Mutations in a minibinder against a polyketide cyclase

The target was a polyketide cyclase from Actinomycetota: MTFEYERTVTTTASPADVWALWSDIGTWHCWDPSIERVAMEGHFAEGAAGTMGLAGGIEAPFVLDVVEPGARFVDRLTIGDLVISIDHVVAAADGGAEVTVRTVVNGPGADDVGPMVTGDTPKALEALVGMAEQKS

The starting minibinder was: MSSYKNMTKEEKAQARALFYLYKRFLRRRNGGKDVTKREVIEYLLDNGIIDEATAEFFREQIDE

Computed backbone of the complex, before any changes:
């Protein structure tokens, strides 16, 4: 069972300003309303692992499957038999950047929880680019 | 060999995360009103999301 969701926003912030927020996991709770805390061992790099505390008392391990500095990262969360893959891309566009997040939820019950898991993505992206614009 | 005794520490942590994910999901469906541990377990079993060993783990090890 697979649930897919994608959202793109534009911003006047540069790709580097968006990347600075993405690569600083301490900021995630500031712009993503679903995230209460994030802990990671070592650097923000491909293969790095951590634990994400989500709203509602949910604790999930994650791995950074892809890290392309300044451009893209994929984190993969595991919650029981559910696997949640979140692909984050930023690219230069129209005097700023275009930011795309694509979420894929795989496993039993993906169609039940997928809308809830992705429901805050528009709000999170608006907060992210708002923060990036304030820093530019 | 019945029950959750064969679950690893990681499997138990994963099961707990799944329980709270569905507690949140069911709370949203219930108009934001809290749902009981029993209601979460019944939903997960009825929908084939967990097995009986996991359900027993929830009954015994999740406090509410």
């Amino acid at each position: 069972m697979t649930f897919e969701y994608e959202r793109t926003v534009t911003t006047t912030a540069s790709p580097a300003d968006v990347w600075a927020l993405w690569s600083d996991i301490g900021t995630w709770h500031c712009w993503d309303p679903s995230i209460e805390r994030v802990a990671m061992e070592g650097h923000f790099a491909e293969g790095a692992a951590g634990t994400m505390g989500l709203a509602g008392g949910i604790e999930a391990p994650f791995v950074l499957d892809v890290v392309e500095p300044g451009a893209r990262f994929v984190d993969r969360l595991t919650i029981g038999d559910l696997v949640i893959s979140i692909d984050h891309v930023v690219a230069a566009a129209d005097g700023g950047a275009e930011v795309t997040v694509r979420t894929v939820v795989n496993g039993p019950g993906a169609d039940d929880v997928g809308p809830m898991v992705t429901g805050d993505t528009p709000k999170a992206l608006e907060a992210l680019v708002g923060m990036a614009e304030q820093k530019s | 060999m019945s029950s959750y005794k064969n679950m690893t520490k990681e499997e138990k942590a994963q099961a707990r995360a799944l329980f709270y994910l569905y507690k949140r999901f069911l709370r949203r469906r219930n108009g934001g009103k809290d749902v009981t541990k029993r209601e979460v377990i019944e939903y997960l079993l009825d929908n084939g999301i967990i097995d009986e060993a996991t359900a027993e783990f929830f009954r015994e090890q999740i406090d509410e």

None of these binders was made or assayed, so every structure and binding effect is a prediction.

Y22W with F25Y was predicted to stabilize the complex. Binder Tyr22 had hydrogen-bonded to the backbone of target Gly109 and rested against Val113. Trp22 gave up that bond and spread its larger ring across target Gly109, Asp112 and Val113. Binder Tyr25 kept the phenylalanine's contacts with target Asp112, Val113 and Met116. Broader aromatic packing may explain the gain, though neither mutation was tried alone. This mutant became the parent sequence.

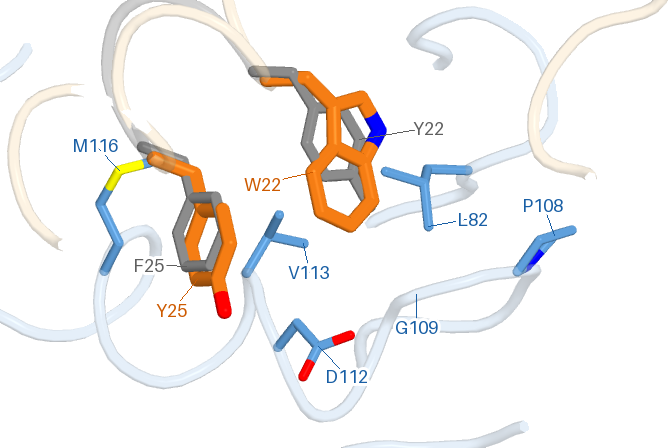
Y22W and F25Y are shown with old side chains in gray, new ones in orange, and target residues including Gly109, Asp112, Val113 and Met116 in blue. Only one of the repeated predictions is pictured each time, with dashes for its possible hydrogen bonds; the text follows the consensus of the predictions, so the two can differ.

W22F with R28Q left predicted binding about the same. Binder Phe22 traded target Asp112 for Leu82, while Gln28, like the arginine, lay against target Met116. Elsewhere, binder Tyr20 lost target Gly57, but binder Leu18, Tyr43 and Ile49 reached target Leu82, Asp112 and Pro108, respectively. These changes may have balanced out, and the parent sequence was kept.

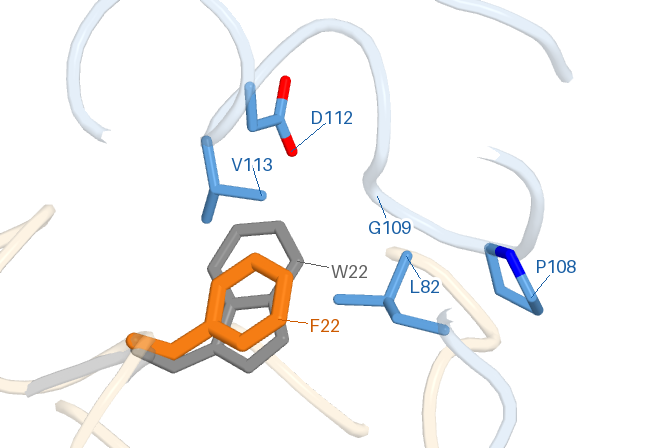
W22F is shown beside target Leu82, Gly109, Asp112 and Val113.

Pairing R24L with Y25F was predicted to be neutral. Binder Leu24 lost the arginine's hydrogen bond to the backbone of target Ala55 but stayed against Met116. Binder Phe25 retained the tyrosine's partners, suggesting that the ring mattered more than the hydroxyl. The pair was not adopted.

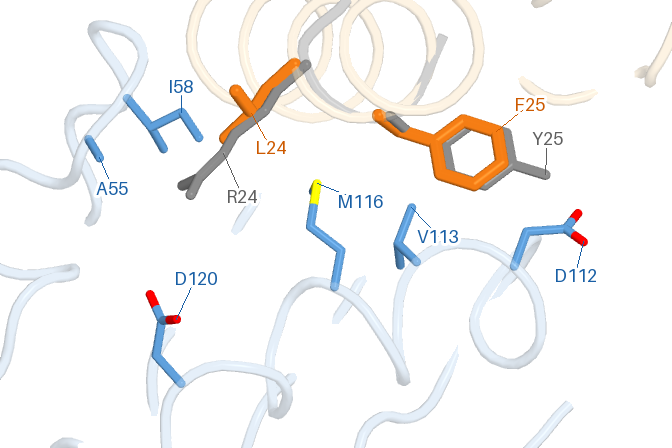
R24L and Y25F appear with target Ala55, Asp112, Val113 and Met116.

Q14F with R28Y brought a large predicted loss. Binder Gln14 had hydrogen-bonded to the backbone of target Thr78, Ile79 and Gly80, where a strand runs into a loop, and binder Arg28 had leaned on target Met116. Phenylalanine's side chain cannot make those bonds, a plausible cause, but the mutant could not be placed reliably.

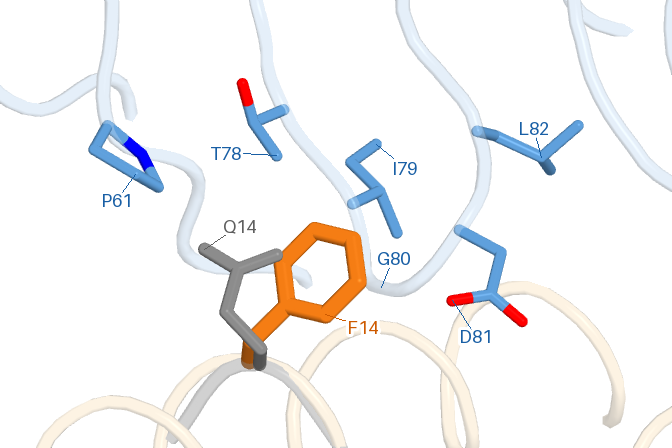
Q14F is overlaid on the parent's pose near target Thr78, Ile79 and Gly80.

R24P with Y25D was predicted to destabilize the complex severely. The binder sat differently, with Pro24 against target Ile79 and Gly80, and Asp25 touching target Ile58 and bonding to the Glu59 backbone. Both positions had left target Met116. Proline probably strained the first helix, while aspartate would have put a negative charge near target Asp112 in the original arrangement.

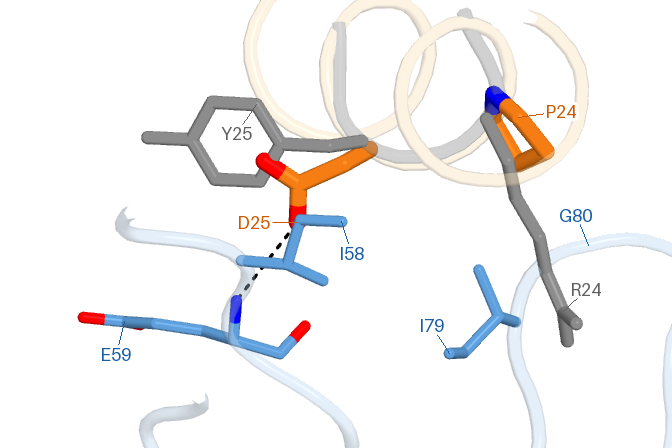
R24P and Y25D appear near target Ile58, Glu59, Ile79 and Gly80, with the parent overlaid on the mutant's pose.

The mutant carrying Q14T and R24W showed a steep predicted loss. Binder Thr14 still bonded to the backbone from target Thr78 to Gly80, but its packing shrank to Gly80 alone. Binder Trp24 kept target Met116 without the Ala55 bond, and binder Leu21 lost its own contact with that methionine. Poorer packing around either mutation may have contributed.

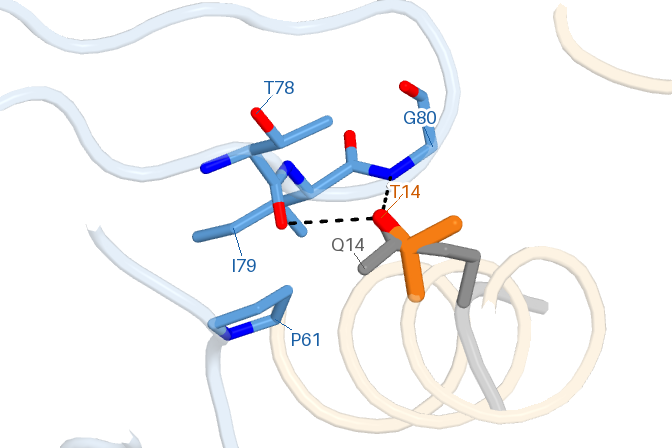
Q14T is shown with target Pro61, Thr78, Ile79 and Gly80.

Together, A17T and L21Y were predicted to diminish binding greatly. Binder Ala17 had only grazed target Ile58, Glu59 and Ile79, whereas Leu21 had nestled among target Ile58, Ile79, Val113 and Met116. No dependable arrangement emerged for the mutant, so crowding of this hydrophobic patch by larger, more polar side chains is only an inference.

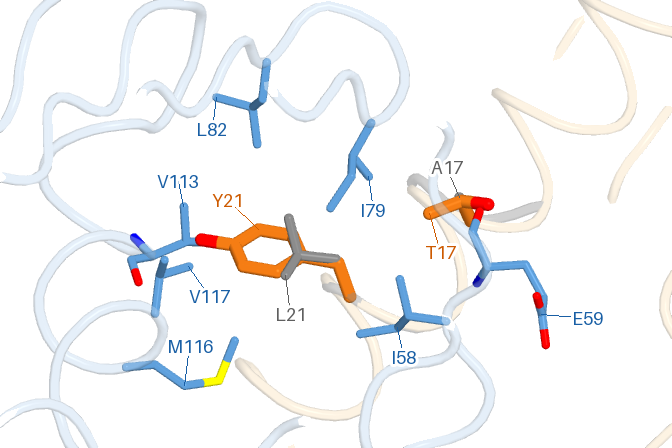
A17T and L21Y are overlaid on the parent's pose among target Ile58, Ile79, Val113 and Met116.

L18F with R24S gave a large predicted loss. Binder Phe18 kept the leucine's contacts with target Ile79 and Gly80 and added Leu82. Binder Ser24 still touched target Met116 but lacked the Ala55 bond, and binder Tyr20 slipped off target Gly57. These modest shifts do not explain so large an effect.

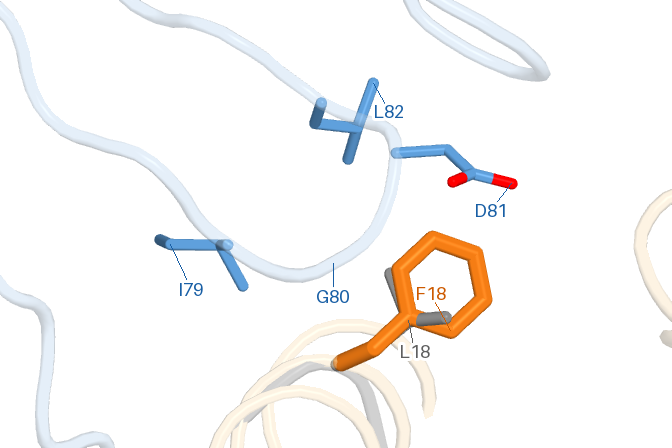
L18F appears beside target Ile79, Gly80 and Leu82.

A17V with R24V was predicted to destabilize the complex sharply. The mutant's placement was too uncertain to tell whether binder Val24 kept the arginine's contact with target Met116. Valine branches close to the backbone and suits helices less well than alanine or arginine, so the pair may have unsettled the first helix.

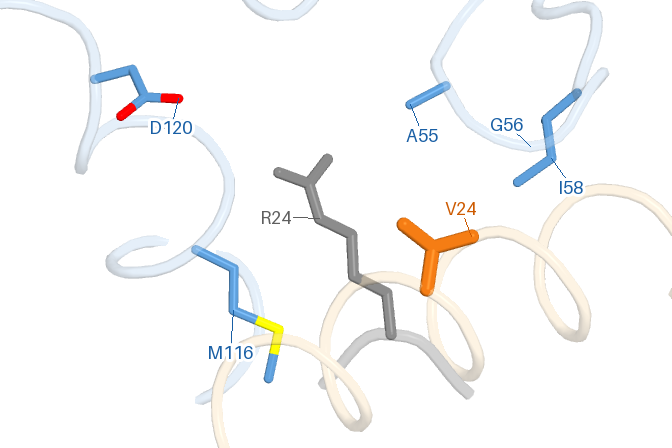
R24V is shown with target Ala55, Ile58 and Met116.

Combining Q14E and Y20Q was predicted to diminish binding. Binder Glu14 lost the hydrogen bonds to target Thr78, Ile79 and Gly80, perhaps because glutamate, though shaped like glutamine, cannot donate to backbone carbonyls. Binder Gln20 only brushed the area around target Gly57, where the tyrosine had rested. New packing between binder Arg24 and target Ala55 apparently did not compensate.

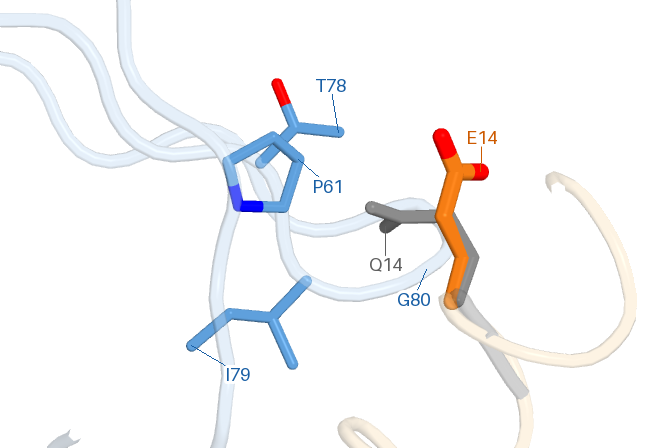
Q14E appears with target Pro61, Thr78, Ile79 and Gly80.

R24L with N47K was predicted to boost binding. Binder Leu24 again kept target Met116 and gave up the Ala55 bond. On the binder's second helix, Asn47 had lacked a steady partner, whereas Lys47 formed a salt bridge with target Asp112. That charge pair is a plausible source of the gain, but no mutant isolated it, since the earlier R24L came with Y25F. Both mutations joined Trp22 and Tyr25 in the parent sequence.

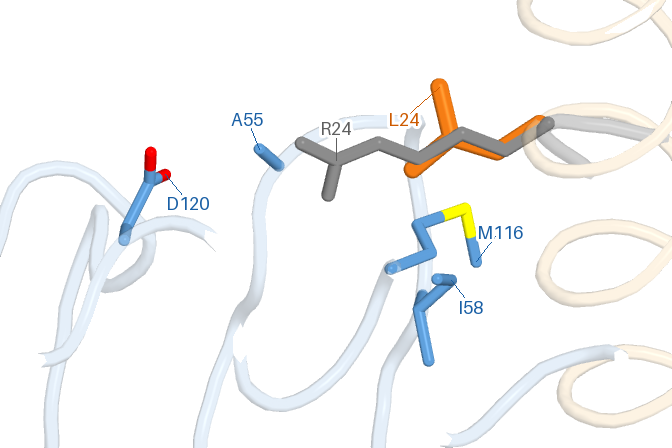
R24L is shown near target Ala55, Ile58 and Met116.

Against this parent sequence, Q14S with L24F produced a predicted loss. Binder Ser14 bonded only to target Gly80, losing the glutamine's bond to Thr78 and its packing along the strand. Binder Phe24 reached beyond target Met116 to Ala55 and Gly56. Serine may have been too short, although a cost from the bulkier ring cannot be excluded.

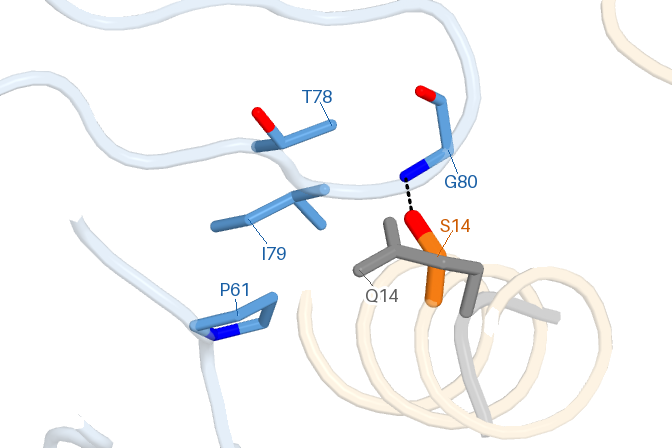
Q14S appears beside target Thr78, Ile79 and Gly80.

Y25R with K47S was predicted to diminish binding drastically. It removed both the binder's ring over target Asp112, Val113 and Met116 and the lysine paired with Asp112. Losing these holds on the target helix could explain the result, though the mutant had no trustworthy modelled position.

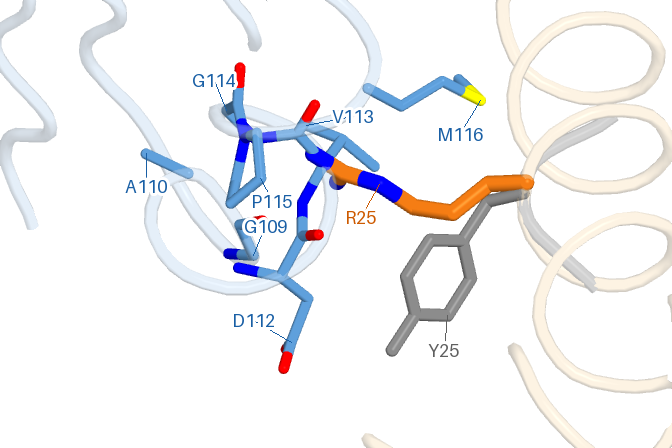
Y25R is overlaid on the parent's pose near target Asp112, Val113 and Met116.

For L24F with Y25F, the predicted loss was large. Binder Leu24 and Tyr25 had shared target Met116, and their replacements could not be located with confidence. Phe25 had been tolerated beside Leu24, so neighboring phenylalanines may fit poorly, but the contacts offer no firm explanation.

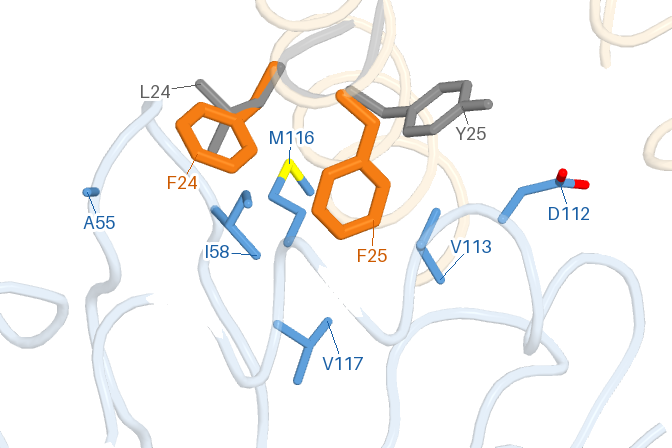
L24F and Y25F are overlaid on the parent's pose beside target Ala55, Val113 and Met116.

A17V with L21V was predicted to destabilize the complex heavily. No reliable binding geometry was found. Binder Val21 may have been too short to span target Ile58, Ile79, Val113 and Met116 as leucine had. However, every mutant enlarging binder Ala17 fared badly, so crowding there is also plausible.

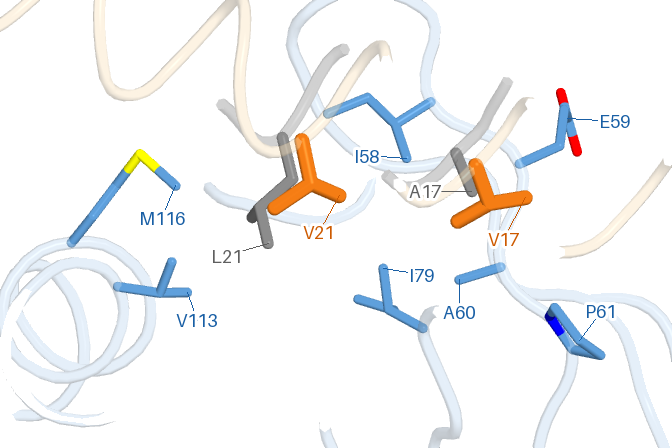
A17V and L21V appear among target Ile58, Glu59, Ile79 and Val113.

With L18T and Y20N, predicted binding was essentially unchanged. Binder Thr18 only skimmed target Ile79 and Gly80, where leucine had packed. Binder Asn20 kept the tyrosine's contacts with target Gly57 and Ile58 and added a bond to the Gly57 backbone, while binder Tyr43 bonded to target Asp112. These hydrogen bonds may have offset the lost packing, and the parent sequence stood.

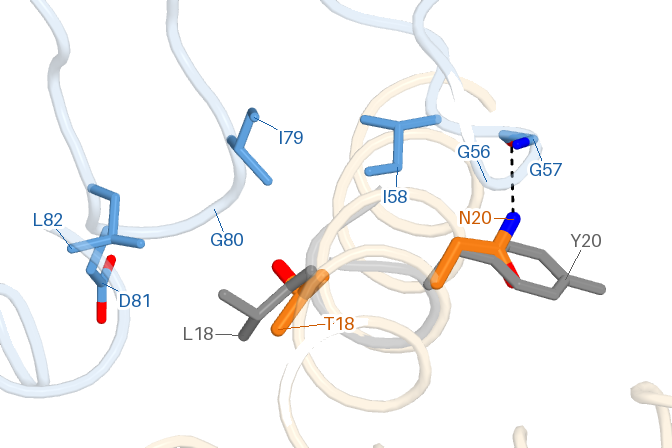
L18T and Y20N are shown with target Gly57, Ile58, Ile79 and Gly80.

The best design carried Y22W, R24L, F25Y and N47K, with a confidently modelled interface and a large predicted gain over the start: MSSYKNMTKEEKAQARALFYLWKLYLRRRNGGKDVTKREVIEYLLDKGIIDEATAEFFREQIDE

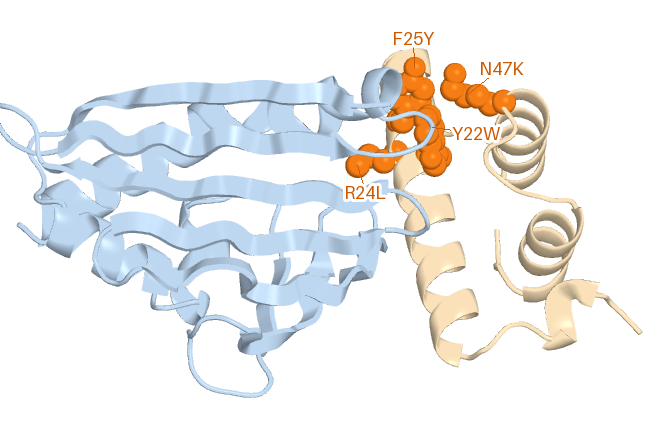
The final complex is shown with the target in pale blue, the binder in pale orange, and side chains that differ from the start as orange spheres.

The predictions favored a binder helix laid across the target's hydrophobic Ile58, Ile79, Val113 and Met116, although paired mutations left individual contributions uncertain. On the binder, they favored leucine at 21, a small alanine at 17, and glutamine at 14, long enough to pack against the target strand while bonding to its backbone. Aromatic rings at 22 and 25 and leucine at 24 suited the target helix, with lysine at 47 opposite target Asp112. Binder positions 18, 20 and 28 accepted some polar replacements. The predictions argued against mutants that shortened Gln14 or removed its amide, enlarged Ala17, replaced Leu21, put a charge at 25, or placed proline, serine, valine or an aromatic ring at 24.